# An antibody Fv against a Bacillota Se/S carrier-like protein

The starting design was an antibody Fv set against a putative Se/S carrier protein-like domain-containing protein from Bacillota. The structures and binding effects described here were computed, so they are plausible estimates and not measurements.

Target: MEEYGLTTFKSTQFALQGESILKEEKIIFKTIPTPREVSQSCGLALLFGIDDIEEVKNLIEEKRLNIDGLYKYTKENHRAKAEKIL

Starting design: VH: EVQLQQSGADLVKPGASVKLSCTASGFTDDRYHIHWVKQRPEQGLEWIGRIFPKDGLTKYDPKFQGKATITTDTSSNTAYLQLSSLTSEDTAVYYCASPDEDNPESFAYWGQGTSVTVSS VL: DIQMTQSPASLSASVGETVTITCRASGNVIGFLAWYQQKQGKSPQLLVYSADNLADGVPSRFSGSGSGTQYSLKINSLQPEDFGSYYCQHLFQIPFTFGGGTKLEIK

A model of the two together, with the target as the first chain:
């Protein structure tokens, strides 16, 4: 079972801003295509460690990130699940 | 130039506590992390936990919960590792380490290590 | 917890030989893997970050590779100063565990 934090964005511009903010905050992430389990988002999402969800949530509440959604993203046996947090 | 300077060696008795220090210098801002790593004699490395001094948030390996407490004094750029209820299993060299400012995916800077010896 | 299985645990080689050390992660660490060298009595020193990026000052005879759960450190044309211990570490999710280490000794 693989568990991740995932943020999605309403636009590519917001995703690029998100990359800059996470890098500035020293949060390890990868930019990936938005998973199909998450609808109505732009084509880019940020995937990061499950243990950084609370820190990313704080950035969202401080309005430093402009996200479409924040998820717990789980992968197991070719299945993926996105549980929305915000 | 980033440097991590650790406190000197300690010889302590079982059941006591010890508090190790790691003073950081040379970082360009206050967004650095301090990690603690344990190495027992002739054994490998174990990650204990980390602190983000700017906000005081800590994360631990669950197996060190209750054994280790990481704190910071931001005015002196110093992080501390407190080890409680010491046993012979705590005899080790303890390192502080920090990621590079631009590449957080590794520990680029290491302190010189602090030897803790627990003996009766 | 993601565990790192490093192999071999020890390795004897001659100056000039090429060696490869491997780490297997029990879960996908998506390339967040570092390699360190530790000389006897010294602190670890970073060799590779993000699986395949050499740290500043590290000789080009070192290289890292891998993805997913399988990672390798290759040392070409061993030099006398390369003997010591090597560790991998993932930095994807807590705990940031290390491999068990590889002691590289002169043959």
């Amino acid at each position: 079972m693989e568990e991740y934090g995932l943020t999605t964005f309403k636009s590519t511009q917001f995703a690029l801003q998100g990359e800059s903010i996470l890098k500035e905050e020293k949060i390890i992430f990868k930019t990936i295509p938005t998973p199909r389990e998450v609808s109505q988002s732009c084509g880019l999402a940020l995937l990061f460690g499950i243990d950084d969800i609370e820190e990313v949530k704080n950035l969202i509440e401080e309005k430093r990130l402009n996200i479409d959604g924040l998820y717990k993203y789980t992968k197991e046996n070719h299945r993926a699940k996105a549980e929305k947090i915000l | 130039e980033v440097q991590l300077q650790q406190s000197g060696a300690d010889l302590v008795k079982p059941g006591a506590s010890v508090k190790l220090s790691c003073t950081a210098s040379g970082f360009t801002d206050d967004r650095y992390h301090i990690h603690w790593v344990k190495q027992r004699p002739e054994q490998g490395l174990e990650w204990i936990g980390r602190i983000f001094p700017k906000d005081g948030l800590t994360k631990y390996d669950p197996k060190f919960q209750g054994k280790a407490t990481i704190t910071t004094d931001t005015s002196s750029n110093t992080a501390y590792l407190q080890l409680s209820s010491l046993t012979s299993e705590d005899t080790a060299v303890y390192y502080c380490a920090s990621p590079d400012e631009d590449n957080p995916e590794s520990f680029a800077y290491w302190g010189q290590g602090t030897s803790v010896t627990v003996s009766s | 917890d993601i565990q790192m299985t490093q192999s071999p645990a020890s390795l004897s080689a001659s100056v000039g030989e090429t060696v490869t050390i491997t780490c297997r992660a029990s879960g996908n660490v998506i390339g967040f893997l570092a390699w360190y060298q530790q000389k006897q009595g010294k602190s670890p020193q970073l060799l590779v970050y993000s699986a395949d990026n050499l740290a500043d000052g590290v000789p080009s005879r070192f290289s890292g590779s891998g993805s997913g759960t399988q990672y390798s450190l290759k040392i070409n044309s061993l030099q006398p100063e390369d003997f010591g211990s090597y560790y991998c570490q993932h930095l994807f999710q807590i705990p940031f565990t290390f491999g068990g280490g590889t002691k590289l000794e002169i043959k």

Numbering runs sequentially along each chain, and residues marked neither VH nor VL belong to the target.

VH reached the acidic helices: VH Arg31 paired with Glu24 and Glu25, VH Arg50 paired with Glu55, and VH Lys59 hydrogen-bonded to the Asp51 backbone. CDR-H3 lay on a loop, against Lys26 and Ile28. VL Phe32 covered Ile28, Phe29 and Lys30, while VL Phe92 rested on Tyr4, Phe48 and Gly49.

## VH D29W, VH R50M and VL L91N

With VH D29W, VH R50M and VL L91N, predicted affinity fell far below that of the starting design, which remained the running best. VH Arg50 had paired with Glu55, VL Leu91 had grazed Ile28, and VH Asp29 had lacked a steady contact. The variant could not be placed reliably. Methionine cannot form the salt bridge, but any of the mutations could have been responsible.

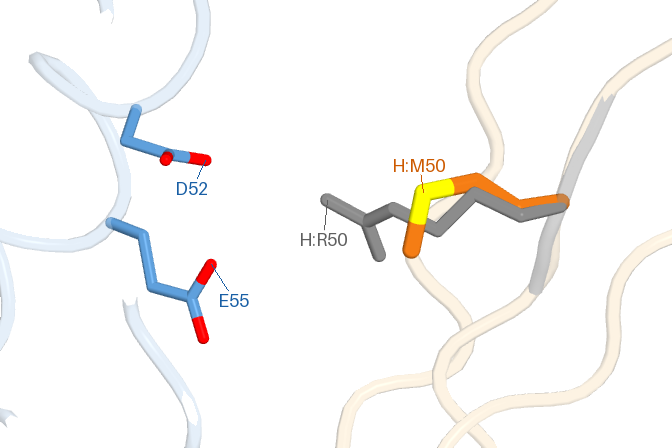
VH R50M near Asp52 and Glu55, with the variant laid onto the earlier pose, the old side chain gray, the new one orange and target residues blue. Here and below, any dashes link polar atoms that lie close in one sampled model; the text goes by what most predictions agree on, which may be fewer bonds.

## VH R31D

VH R31D was flagged as probably much looser than the running best. In CDR-H1, the arginine had paired with Glu24 and Glu25, despite the like charge of nearby Arg64. Aspartate left the pose uncertain, plausibly because it turned attraction into repulsion in this arrangement.

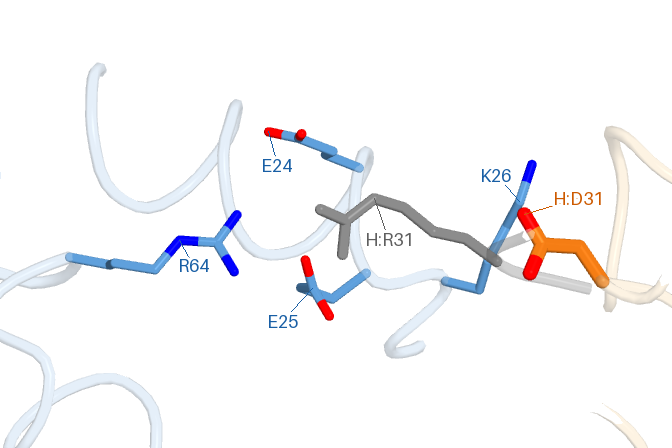
VH R31D with Glu24, Glu25, Lys26 and Arg64.

## VL F92A

Against the running best, VL F92A lost on predicted affinity, and no dependable pose emerged. Alanine's methyl group presumably could not replace the CDR-L3 ring that had covered Tyr4, Phe48 and Gly49.

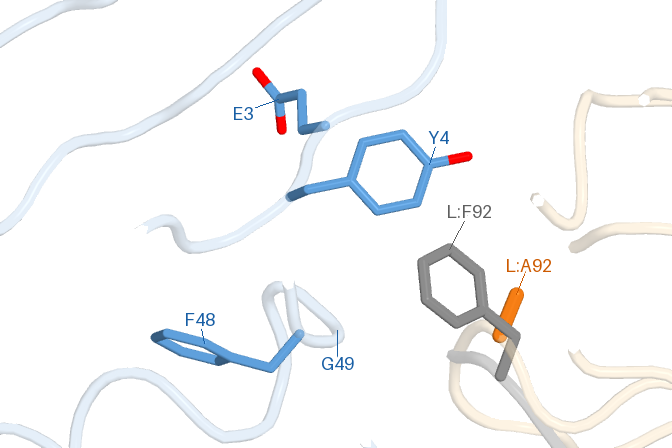
VL F92A with Glu3, Tyr4, Phe48 and Gly49.

## VH R31L

Introducing VH R31L was predicted to lower binding, though less than aspartate had, and the pose was again unsettled. Leucine can neither pair with Glu24 and Glu25 nor repel them, which may explain the intermediate result.

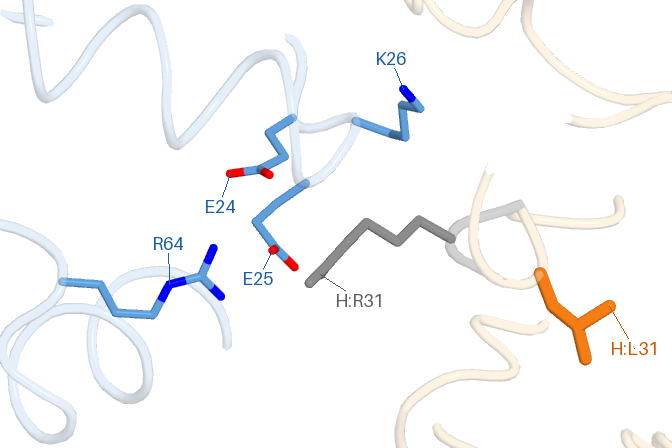
VH R31L with Glu24, Glu25, Lys26 and Arg64.

## VH F52I

With VH F52I, predicted affinity improved, giving a new running best. The CDR-H2 phenylalanine had only brushed Glu25 and Glu55; isoleucine brushed just Glu55, and VH His33 now packed against Lys26. The smaller side chain may have let its neighbour settle closer.

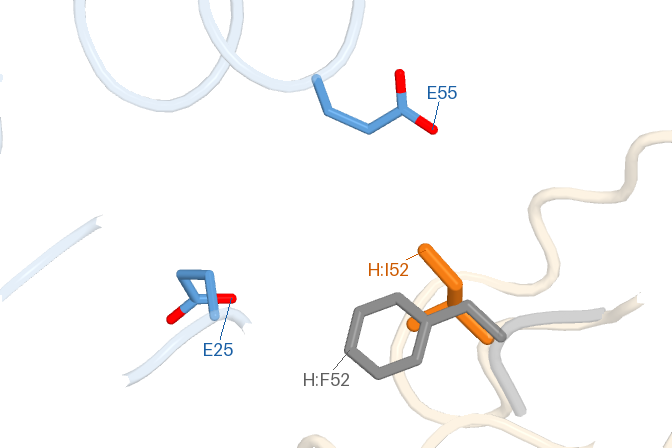
VH F52I with Glu25 and Glu55.

## VH D55N

VH D55N came out as probably tighter than the running best and was kept. Neither side chain held a steady target contact, and VH Glu105 stopped packing on Ile28, so the contacts did not explain the gain. Shedding negative charge near an acidic surface may have helped.

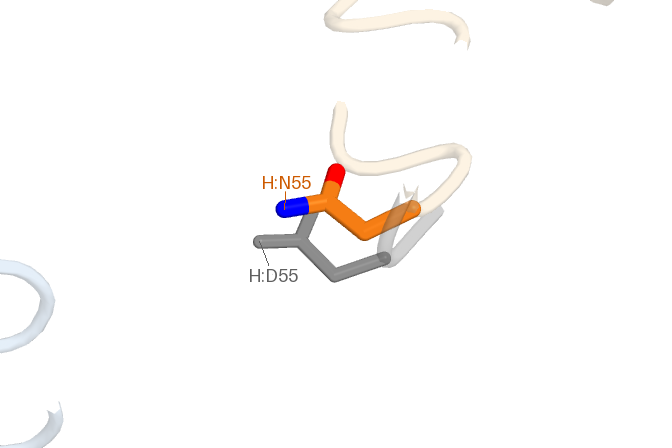
VH D55N, with no target residue close enough to draw.

## VH H33D, VL I30F and VL F32V

The variant with VH H33D, VL I30F and VL F32V beat the running best on predicted affinity and replaced it. In CDR-L1, VL Phe30 spread across Tyr4, Lys30 and Leu47, where isoleucine had hydrogen-bonded to Lys30 through its backbone. VL Val32 kept only Ile28, while VL Phe92 picked up Phe29 and Lys30, and VH Glu105 paired with Lys30.

VH Asp33 gave up histidine's contacts with Glu25 and Lys26, and VH Arg31 left Glu24. Repacking around Lys30 may have outweighed these losses, though no mutation could be credited alone.

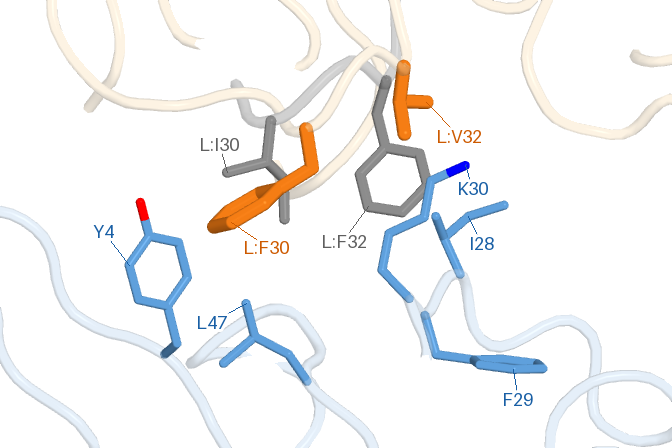
VL I30F and F32V with Tyr4, Ile28, Phe29, Lys30 and Leu47.

## VH K59Y

Introducing VH K59Y was predicted to leave binding about the same, and it was not kept. Tyrosine retained the hydrogen bond to the Asp51 backbone and packed on that residue, perhaps offsetting the loss of lysine's salt bridges to Asp52 and Glu55.

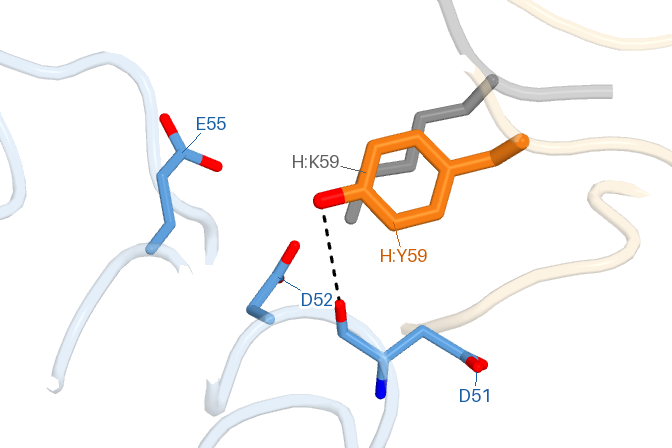
VH K59Y with Asp51, Asp52 and Glu55.

## VL F30V

With VL F30V, predicted affinity held level, and the running best stood. Valine kept Lys30 but lost Tyr4 and Leu47, while VH Arg31, Asp33 and Ile52 gained contacts with Lys26. The ring therefore seemed dispensable, possibly because VH compensated.

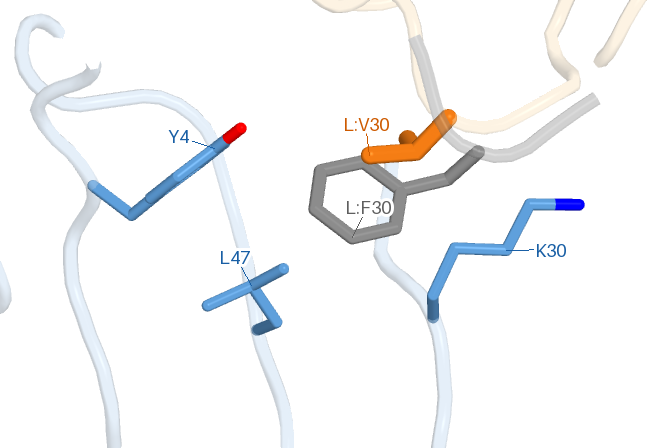
VL F30V with Tyr4, Lys30 and Leu47.

## VH R31D, VH A108D and VL F30V

Together, VH R31D, VH A108D and VL F30V were probably indistinguishable from the running best and were set aside. VL Val30 again packed only on Lys30, and VH position 108 had no steady contact before or after. VH Asp31 paired with Lys26, whereas arginine had paired with Glu25. Finding a basic partner may explain why a previously costly mutation was tolerated in this background.

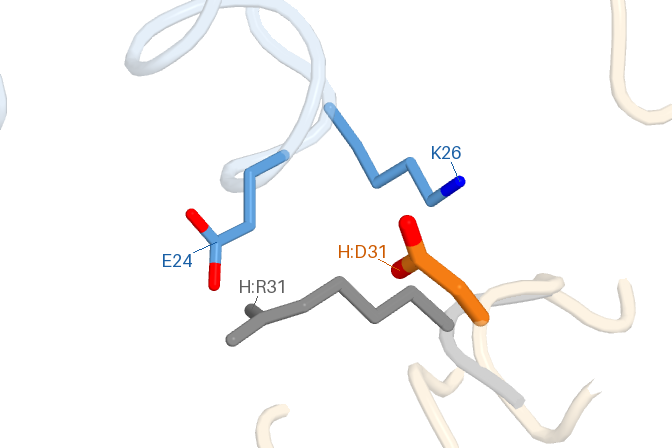
VH R31D with Glu24 and Lys26, the old binder laid onto the new pose.

## VH P104I

Against the running best, VH P104I won on predicted affinity and was carried forward. Proline at this CDR-H3 position had packed only on Ile28, and isoleucine also reached Lys26. Lysine has a long hydrocarbon stem beneath its charge, which probably suited the branched nonpolar side chain.

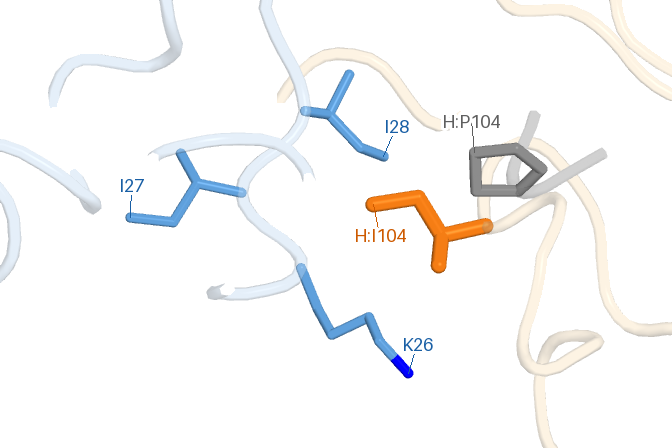
VH P104I with Lys26, Ile27 and Ile28.

## VH R50N, VL F30L and VL V32I

Introducing VH R50N, VL F30L and VL V32I was predicted to lower binding sharply, so none was kept. VL Leu30 lost Tyr4 and Leu47, VL Ile32 added Lys30, and VL Phe92 left Ile28 and Phe29. Neither residue at VH position 50 held a steady contact. Crowding by VL Ile32 or the missing positive charge may have mattered, but the contacts did not settle the cause.

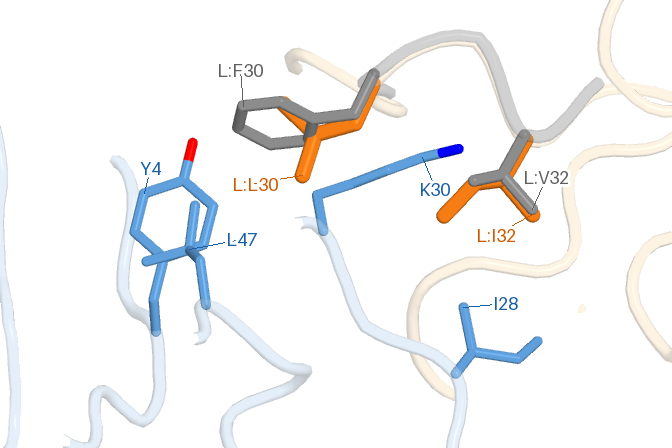
VL F30L and V32I with Tyr4, Ile28, Lys30 and Leu47.

## VH K59Y with VH Ile104 in place

In this background, VH K59Y retained the predicted affinity of the running best and was not adopted. Tyrosine packed on Asp51 but lacked lysine's hydrogen bond there and its salt bridge to Asp52. VH Arg50 took over Asp52, which may have compensated.

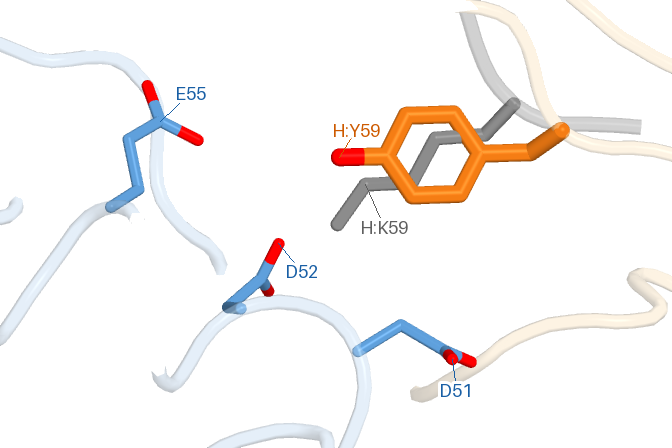
VH K59Y with Asp51, Asp52 and Glu55.

## VH I104V

VH I104V was probably indistinguishable from the running best, so isoleucine stayed. Valine packed on Lys26 and Ile28 just as isoleucine had, suggesting that the extra carbon added little.

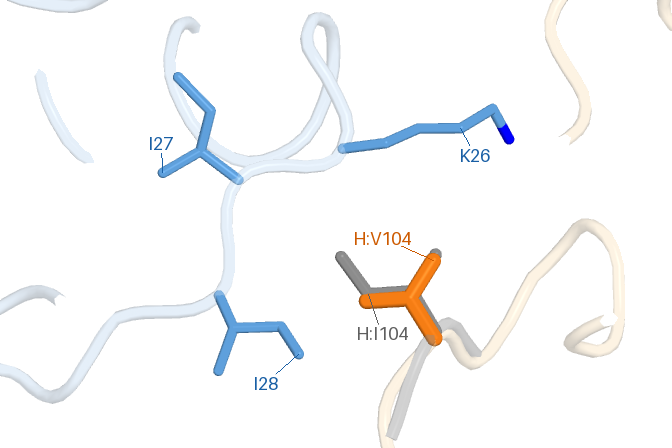
VH I104V with Lys26, Ile27 and Ile28.

## VH I104P, VL F30I and VL V32F

The variant with VH I104P, VL F30I and VL V32F lost to the running best on predicted affinity and was dropped. Restoring these starting residues shifted the pose. VH Pro104 left Lys26 and only skimmed Ile28, VL Ile30 lost Leu47, and VL Phe32 regained Phe29. The salt bridges from VH Arg31 to Glu25 and VH Glu105 to Lys30 disappeared. The result fitted the earlier gains without isolating a cause.

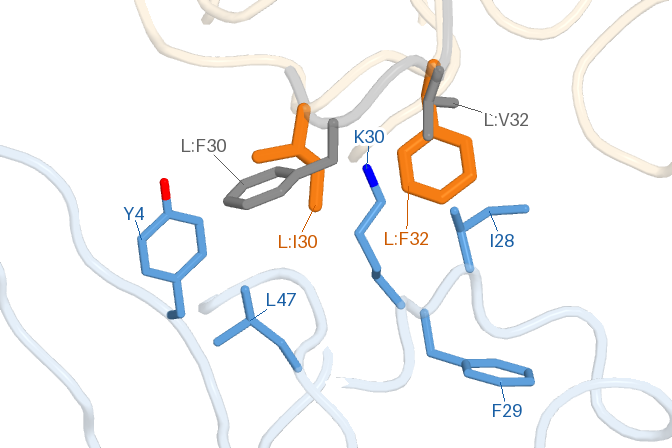
VL F30I and V32F with Tyr4, Ile28, Phe29, Lys30 and Leu47.

## VH R31M, VL F30I and VL F92R

Introducing VH R31M, VL F30I and VL F92R was predicted to lower binding greatly; the variant had no reliable pose and was discarded. VH Arg31 had paired with Glu25, and both phenylalanines had covered Tyr4, Lys30 and Leu47, with VL Phe92 also reaching Ile28, Phe29 and Phe48. Arginine plausibly suited that largely nonpolar patch poorly, although the other mutations may have contributed.

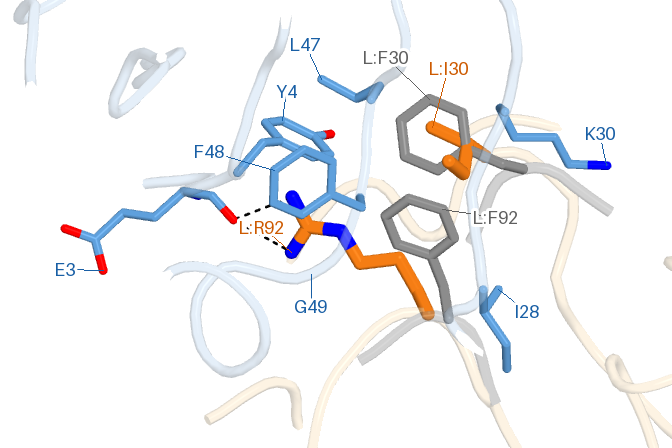
VL F92R and F30I with Glu3, Tyr4, Ile28, Lys30, Leu47, Phe48 and Gly49.

## VH D33I, VL I94A and VL F96S

With VH D33I, VL I94A and VL F96S, predicted affinity improved, and the variant became the running best. VH Ile33 packed on Lys26, where aspartate had held no steady contact. VL Ala94 stayed against Asp51 and added a backbone hydrogen bond, while VL position 96 had no steady contact either way. VL Asn28 and Gln93 gained hydrogen bonds to Tyr4 and Glu3, respectively. Smaller CDR-L3 side chains may have allowed a closer fit, but the effects were not separated.

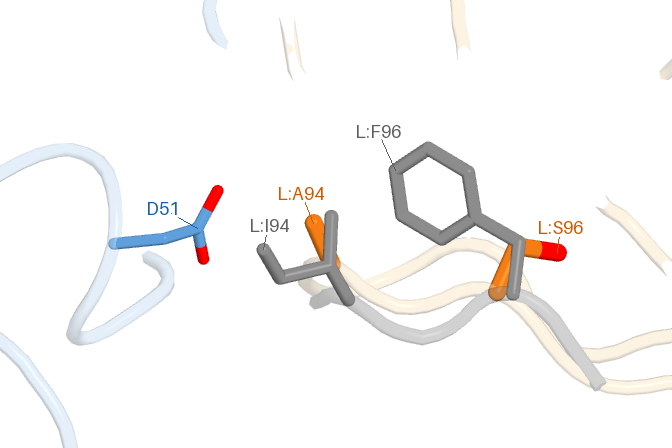
VL I94A and F96S with Asp51.

## VH T28P

VH T28P was probably level with the running best and was not kept. Neither residue held a steady target contact. Nearby, VH Asp29 and Arg31 lost their salt bridges to Lys26 and Glu25, so the contacts did not explain the tie.

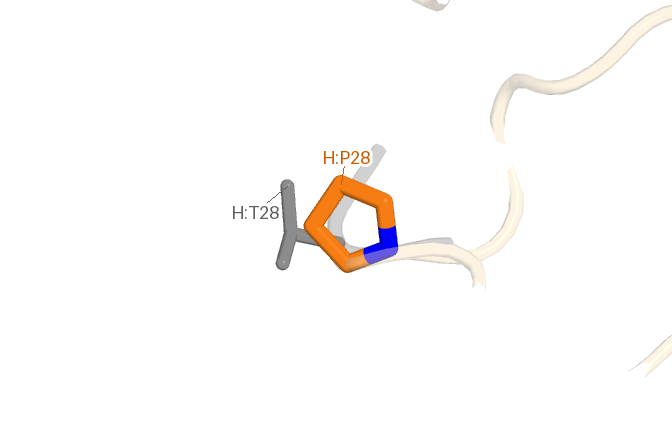
VH T28P, with no target residue close enough to draw.

## The final design and what the target wants

The overall best carried VH H33I, F52I, D55N and P104I with VL I30F, F32V, I94A and F96S. It had a confidently modelled interface and was predicted to bind far better than the start.

Final design: VH: EVQLQQSGADLVKPGASVKLSCTASGFTDDRYIIHWVKQRPEQGLEWIGRIIPKNGLTKYDPKFQGKATITTDTSSNTAYLQLSSLTSEDTAVYYCASPDEDNIESFAYWGQGTSVTVSS VL: DIQMTQSPASLSASVGETVTITCRASGNVFGVLAWYQQKQGKSPQLLVYSADNLADGVPSRFSGSGSGTQYSLKINSLQPEDFGSYYCQHLFQAPSTFGGGTKLEIK

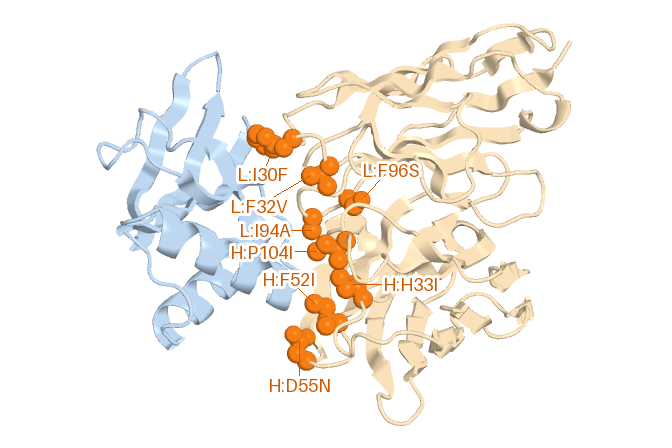
The final complex, with the target pale blue, the binder pale orange and side chains that differ from the start as orange spheres.

The predictions favored nonpolar cover over the Lys26 to Phe29 loop and neighbouring strands. That meant an aromatic VL Phe92 on Tyr4, Ile28, Phe29, Leu47 and Phe48, and isoleucine or valine at VH position 104 on Lys26 and Ile28. VH Ile33 and the small VL Val32 and Ala94 fitted too, though each arrived with other mutations. VL position 30 accepted phenylalanine or valine, and CDR-H2 did better with VH Ile52 and Asn55.

Around this core, matched charges appeared: VH Arg31 with Glu25, VH Asp29 with Lys26, VH Glu105 with Lys30, and VH Lys59 with Asp51 and Asp52. Some were negotiable, since tyrosine served equally at VH position 59.

The predictions argued against shrinking VL Phe92, keeping proline at VH position 104, or removing the charge of VH Arg31 without gaining a new partner. Charging VL position 92 and replacing VH Arg50 also called for caution, though both were tried only in combinations.